The starting design was an antibody Fv set against the EIIB type-1 domain of the N-acetylmuramic acid-specific PTS EIIBC component from Shigella dysenteriae serotype 1.

Target: MAKEISSELLNTILTRVGGPGNIASCGNCMTRLRLGVHDSSLVDPNIKTLEGVKGVILTSDQVQVVFGPGKAHRATKAMSELLGEAPVQ

Starting Fv: VH: QVQLVQSGAEVKKPGSSVKVSCKASGYDLDDYYTEWVRQAPGQGLEWMGIINVFFEFTDYNQRFKGRVTITADESTSTAYMELSSLRSEDTAVYYCARLEVTGGPYLDLWGQGTLVTVSS VL: DIVMTQTPLSLSVTPGQPASISCRSSQSVLEDNGYIYLHWYLQKPGQSPQLLIYEISNRASGVPDRFSGSGSGTDFTLKISRVEAEDVGVYYCMQIDRKLRTFGQGTKLEIK

Structure prediction before any mutation:
């Protein structure tokens, strides 16, 4: 089976994007977890080495984590829960 | 071993441009942000901007918006800062520095500085 | 914009005596994640800046334990318990807040 998106992976992603305090919003599209960020320079480039992460896109106010097909919805839901219904969309 | 080595001093006329290079050794530019800071004679440090080549990410101090361009070449492990429309107040030592994010964020490695003198 | 104000701007110290440098921010430097990214740098004569203290109180690698940092909110302090000749230079506080990097104006430390 393809590797599942674990809570360990999501917690690691959260750490490498600057922690919950750096997250302004949480959403997704079909293949991407979309995290609004306050400070893009807190996003650690070593996020690229995480197993299950297919790519990472960084802009001045957003980081997008690319997963395999069909996983972005589950990653977004799980990340929203980790953030405790922190700012989403 | 791990170091940032910058290009040599330059003398420029007002209205021209300067491009300072910053070669990274002992680490991968993809793994870090590179920032640019300048220091006018007898004055403090002023942040100019930031780049990371993996993210294709740049950002700038608004004070310099429109005059500064920061780029990098992964194949040569070299970052560049270009400042255009030079004025006499742009006379300064220009530094590149590495941002450590994993243990930071903080600037943990600095280049030796490049003196740019703007005079007619 | 956040302004970082250092006092004093110049300090003349007899070797072996303590020194204290203050850094005040115009606004709280607390990041949304609960961390404070306030750092101290030393620029020795003719050299580039080097990291001394990161995140208020953590010494960078190779920094002697006579250097210490403290503070919270808007007020931060760098202390040198016993000044030595190699400590001469300009000390800068620096903060990172929401994409901004702001330095204090510097404190020049000299030996009497």
């Amino acid at each position: 089976m393809a590797k599942e998106i674990s809570s360990e992976l999501l917690n690691t992603i959260l750490t490498r994007v600057g922690g919950p305090g750096n997250i302004a919003s949480c959403g997704n599209c079909m293949t991407r977890l979309r995290l609004g960020v306050h400070d893009s320079s807190l996003v650690d480039p070593n996020i690229k080495t995480l197993e299950g992460v297919k790519g990472v896109i960084l802009t001045s106010d957003q980081v997008q984590v690319v997963f395999g097909p069909g996983k972005a919805h589950r990653a977004t839901k799980a990340m929203s829960e980790l953030l405790g219904e922190a700012p989403v969309q | 071993q791990v170091q940032l080595v910058q290009s040599g001093a330059e003398v420029k006329k007002p209205g021209s441009s300067v491009k300072v290079s910053c070669k990274a050794s002992g680490y991968d530019l993809d793994d870090y942000y590179t920032e640019w800071v300048r220091q006018a004679p007898g004055q403090g440090l002023e942040w100019m901007g930031i780049i990371n080549v993996f993210f294709e990410f740049t950002d700038y101090n608004q004070r310099f918006k429109g005059r500064v361009t920061i780029t990098a070449d992964e194949s040569t492990s070299t970052a560049y800062m270009e400042l255009s429309s030079l004025r006499s107040e742009d006379t300064a030592v220009y530094y590149c520095a590495r941002l450590e994010v994993t243990g930071g964020p903080y600037l943990d490695l600095w280049g030796q500085g490049t003196l740019v003198t703007v005079s007619s | 914009d956040i302004v970082m104000t250092q006092t004093p701007l110049s300090l003349s110290v007899t070797p072996g005596q303590p020194a204290s440098i203050s850094c005040r921010s115009s606004q709280s430097v607390l990041e949304d994640n609960g961390y404070i990214y306030l750092h101290w740098y030393l620029q020795k004569p003719g050299q580039s800046p080097q990291l001394l203290i990161y995140e208020i109180s953590n010494r960078a690698s190779g920094v002697p334990d006579r250097f210490s940092g403290s503070g919270s909110g808007t007020d931060f302090t760098l202390k040198i318990s016993r000044v030595e000749a190699e400590d001469v230079g300009v000390y800068y506080c620096m903060q990172i807040d929401r994409k901004l990097r702001t330095f204090g104006q510097g404190t020049k430390l000299e030996i009497k």

Numbering is sequential along each chain. HC and LC mark the antibody's heavy and light chains, and unprefixed residues are the target's. HC Y33, HC F54, HC F55 and HC F57 covered a patch around S40, P45, K48 and L58, while HC D31 made a salt bridge with K48. HC CDR3 lay over L42, D44 and N46, and the LC reached G18, G21, H38 and D39.

Structures and outcomes here were all computed by a prediction model, with nothing measured in a lab.

## Round 1: HC Y33F

HC Y33F left predicted binding about the same and was not kept. Removing the hydroxyl cost hydrogen bonds to the S40 and V43 backbones, but the ring stayed on S41 and P45 and reached L58, which may have compensated.

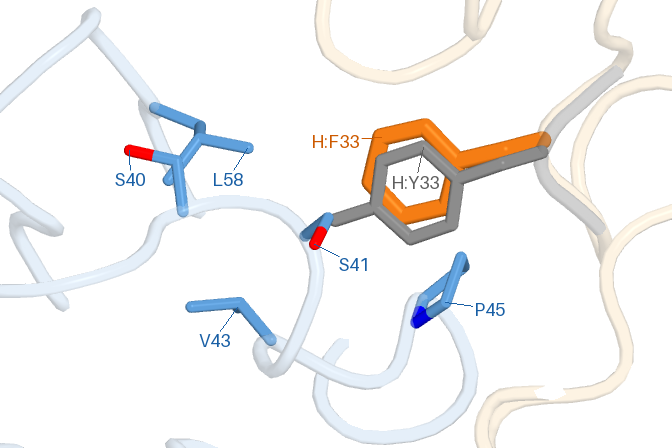
HC Y33F, old side chain gray and new orange, with target S40, S41, V43, P45 and L58 in blue. Only one of the repeated predictions is pictured each time, with dashes for its possible hydrogen bonds; the text goes by what most predictions agree on, which may be fewer bonds.

## Round 2: HC L99R

HC L99R was predicted to boost binding and gave the best design so far. Leucine had only grazed S41, whereas arginine rested against it and hydrogen-bonded to its backbone. A long hydrogen-bond donor probably suited this polar spot better than a short, nonpolar side chain.

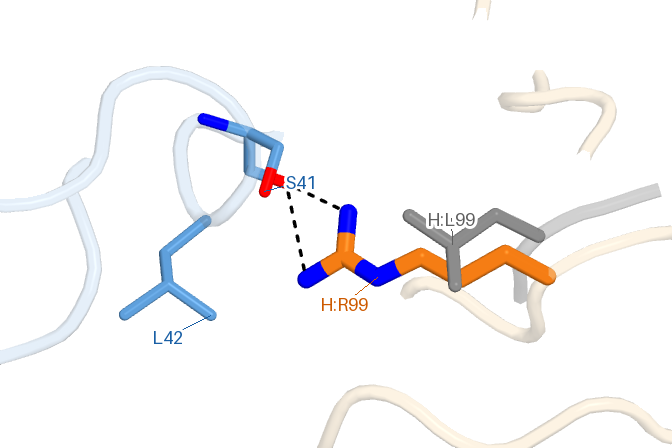
HC L99R beside target S41 and L42.

## Round 3: HC CDR3 and LC CDR1

The combination HC V101T + LC E31R + LC D32S + LC N33D was predicted to bind worse and was dropped. LC R31 and LC S32 gained hydrogen bonds to the G18 and G21 backbones, respectively, and LC position 33 shifted from P20 to G21. However, HC T101 loosened from D44, and LC R101 lost a salt bridge with D39. No single swap could be blamed.

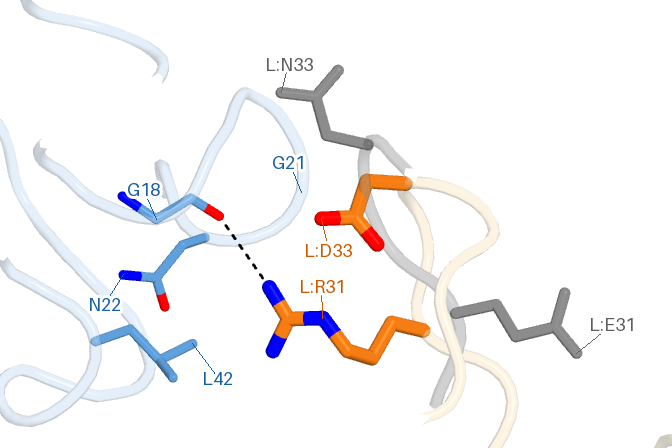
LC N33D + LC E31R near target G18, G21, N22 and L42, with the old binder overlaid on the new pose.

## Round 4: HC CDR2 and CDR3

With HC N52Y + HC F54W + HC F57T + HC R99S, the Fv was far less likely to bind, by the model. These positions had touched S40, S41, P45, K48 and L58, but the variant could not be placed reliably. Crowding from bigger rings or losing the arginine's hydrogen bond may have contributed. The set was discarded.

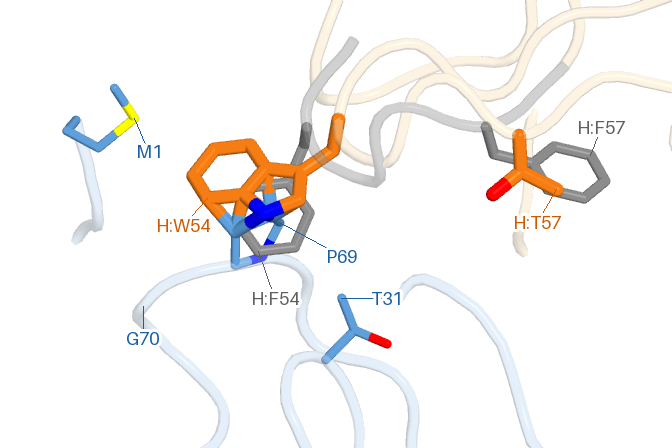
HC F54W + HC F57T with target M1, T31, P69 and G70, the old binder overlaid on the new pose.

## Round 5: HC F57Y

HC F57Y made no real difference to predicted binding, so phenylalanine stayed. Tyrosine still covered S40 and S41 but left L58, and its hydroxyl found no hydrogen-bond partner on the target.

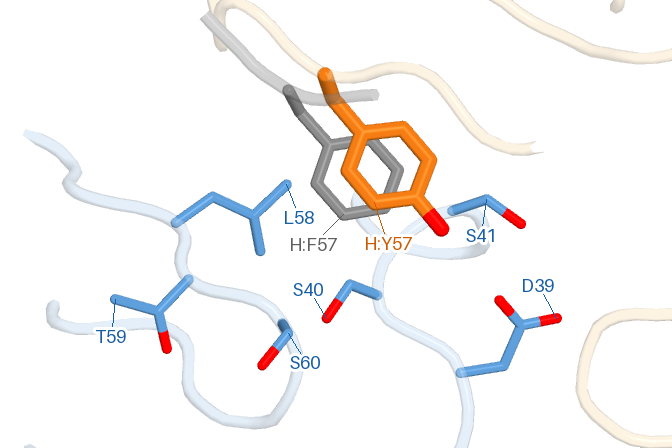
HC F57Y near target S40, S41 and L58.

## Round 6: HC D30S

HC D30S was predicted to bind about as well and was set aside. Both side chains merely brushed P45 and K48, suggesting that this acid did little despite the nearby lysine.

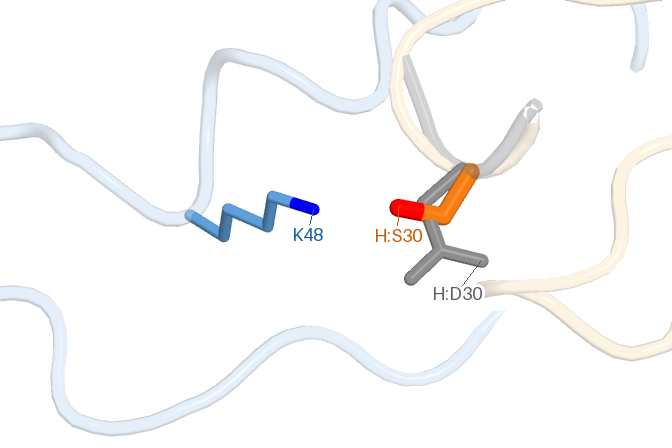
HC D30S beside target K48.

## Round 7: LC D32S

LC D32S was neutral, by the model, and was not adopted. Aspartate had no consistent target partner, and serine only skimmed G21.

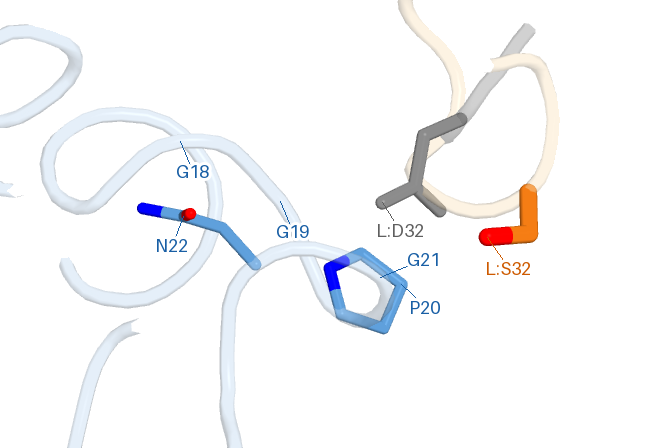
LC D32S beside target G18 through N22.

## Round 8: Both CDR1 loops and HC CDR3

Together, HC D30S + HC V101T + HC P105I + LC E31R were predicted to bind slightly better, and all joined HC L99R in the best design so far. Isoleucine took over proline's nonpolar contact with L42, and threonine touched D44 more lightly than valine had. HC S30 stayed peripheral, and LC R31 found no lasting partner. New packing of HC N52 on P45 and HC F54 on V56 may have helped, but the gain belonged to the set.

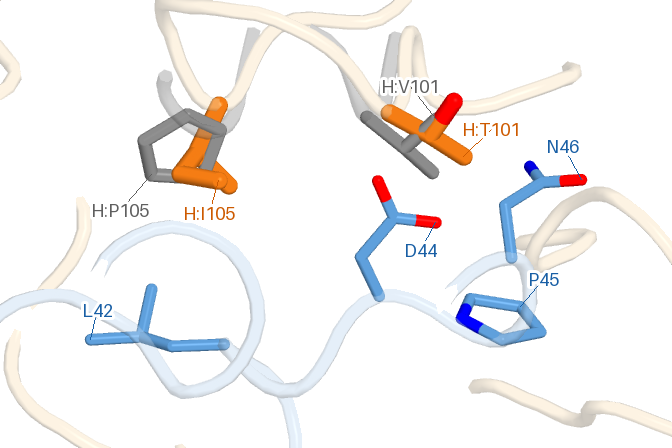
HC V101T + HC P105I near target L42, D44, P45 and N46.

## Round 9: LC R101S

Predicted binding held level with LC R101S, and arginine was retained. Serine lost the hydrogen bond to S41, which seemed dispensable, perhaps because HC T102 gained one to D44.

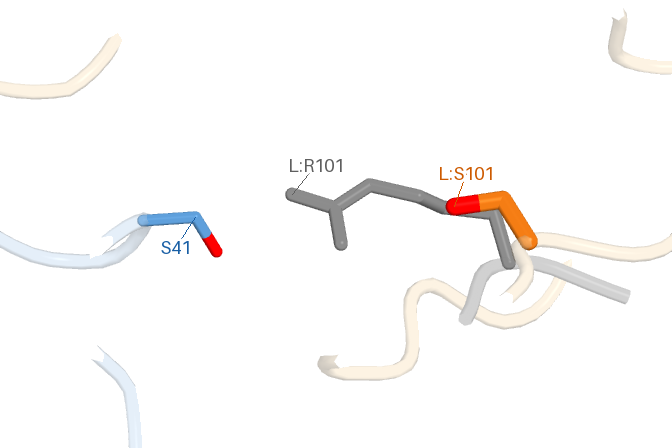
LC R101S beside target S41.

## Round 10: LC N33D

On its own, LC N33D was predicted to diminish binding and was rejected. Asparagine had hydrogen-bonded to the G18 backbone and leaned on G21, while aspartate hardly reached either. The two are similar in size, but aspartate is charged and cannot donate a hydrogen bond to a backbone carbonyl, a plausible reason for the loss.

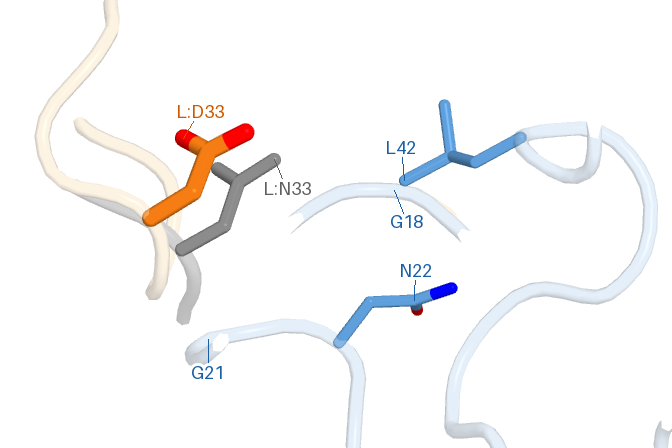
LC N33D near target G18, G21, N22 and L42.

## Round 11: LC K99Y

LC K99Y made the Fv less likely to bind, by the model, so lysine stayed. Tyrosine traded a hydrogen bond to the S60 backbone for one to S40 and settled against S41. Meanwhile, HC Y33 came off S41, HC N52 off P45 and HC F55 off V56, suggesting that the bulky ring disturbed HC packing.

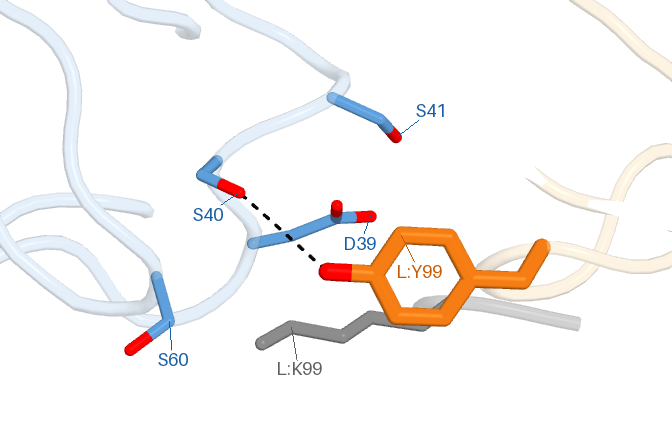
LC K99Y near target D39, S40, S41 and S60.

## Round 12: HC E100Q

The HC E100Q variant was predicted to bind better and became the best design so far. Neither side chain held a target contact, so the effect was presumably indirect. Removing a negative charge may have settled the loop or eased its approach to acidic D44. Consistent with that, HC T102 gained hydrogen bonds to D44 and N46, and HC Y33 recovered its bond to the S40 backbone.

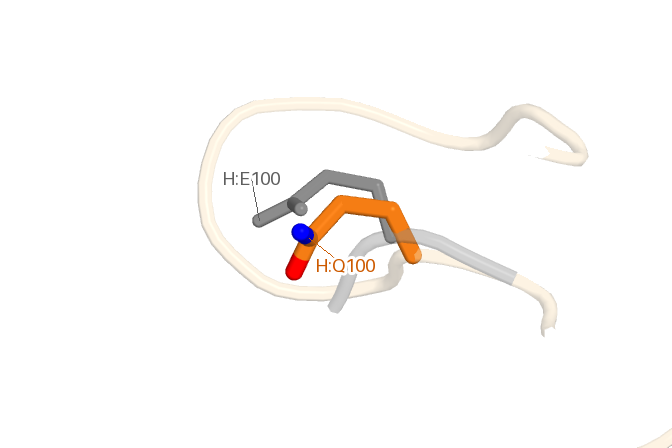
HC E100Q, with no target residue close enough to draw.

## Round 13: LC N33D

Repeated on this new background, LC N33D was again predicted to bind worse and was dropped. Aspartate kept G21 but lost N22 and the G18 backbone hydrogen bond, supporting the case for a neutral amide.

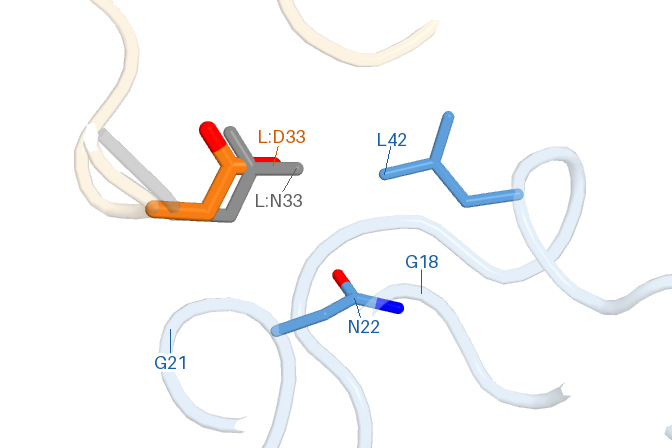
LC N33D beside target G18, G21, N22 and L42.

## Round 14: HC I105S

HC I105S probably diminished predicted binding, and isoleucine stayed. It had sat against L42, which serine scarcely reached. A small polar group likely made a poor cover for that leucine.

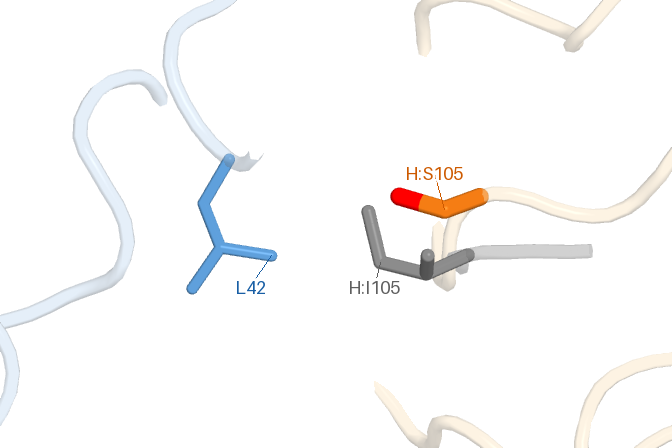
HC I105S beside target L42.

## Round 15: HC S30M

With HC S30M, the Fv was about as likely to bind, by the model, and the swap was not kept. Serine had by now formed a hydrogen bond to K48, while methionine only brushed P45 and K48. That bond apparently mattered little.

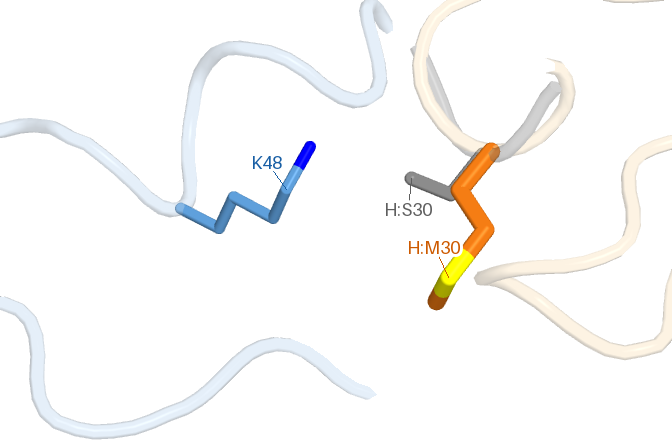
HC S30M beside target K48.

## Round 16: Both CDR1 loops

HC D28T + LC D32S + LC N33D + LC I36T was predicted to diminish binding and was discarded. HC position 28 and LC position 36 had no stable target contact before or after. LC S32 gave up H38 for a hydrogen bond to the G21 backbone, while LC D33 lost G18 and N22. Given its effect alone, LC N33D was the likeliest cause.

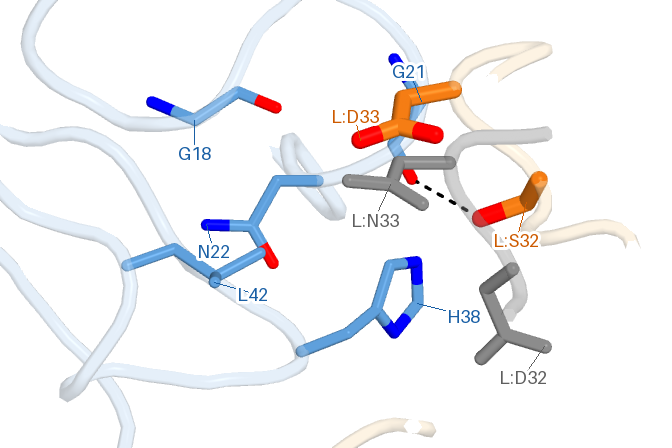
LC N33D + LC D32S near target G18, G21, N22 and H38.

## Round 17: Swaps across both chains

The variant HC Y33W + HC N52F + LC N33S + LC R98H was predicted to bind far worse and was dropped. Previously, HC Y33 had bonded to the S40 and V43 backbones and LC N33 to that of G18, while HC N52 grazed P45 and LC R98 grazed D39. Larger rings may have crowded P45, but the new pose was too uncertain for contacts to explain the result.

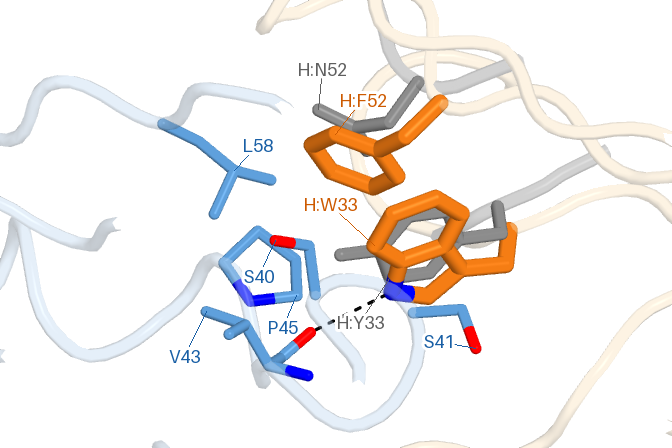
HC Y33W + HC N52F with target S40, S41, V43, P45 and L58, the old binder overlaid on the new pose.

## What the predictions favored

The overall best came from round 12 and carried HC D30S + HC L99R + HC E100Q + HC V101T + HC P105I + LC E31R. It was predicted to bind far better than the start, with moderate confidence in its interface.

Final Fv: VH: QVQLVQSGAEVKKPGSSVKVSCKASGYDLSDYYTEWVRQAPGQGLEWMGIINVFFEFTDYNQRFKGRVTITADESTSTAYMELSSLRSEDTAVYYCARRQTTGGIYLDLWGQGTLVTVSS VL: DIVMTQTPLSLSVTPGQPASISCRSSQSVLRDNGYIYLHWYLQKPGQSPQLLIYEISNRASGVPDRFSGSGSGTDFTLKISRVEAEDVGVYYCMQIDRKLRTFGQGTKLEIK

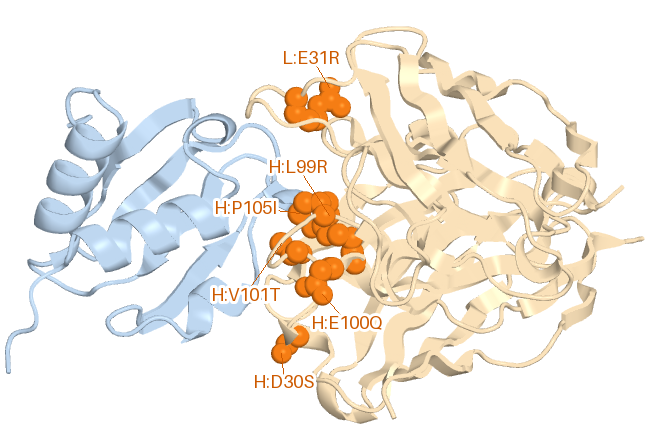
The final complex, target pale blue and binder pale orange, with changed side chains as orange spheres.

The predictions favored aromatic side chains at HC 33, 54, 55 and 57 over the patch around S41, P45, V56 and L58, and probably a nonpolar residue at HC 105 against L42. Around that core, they favored hydrogen-bond donors aimed at target backbone, especially arginine at HC 99 for S41 and asparagine at LC 33 for G18. Neutral glutamine was preferred to glutamate at HC 100. HC D31 paired with K48 and HC T102 with D44 and N46, though neither was varied, while HC 30, LC 32 and LC 101 tolerated the swaps tried.

The changes to avoid, by the model, were aspartate at LC 33, tyrosine at LC 99, probably serine at HC 105, and combinations that enlarged several core side chains while replacing a backbone-binding donor.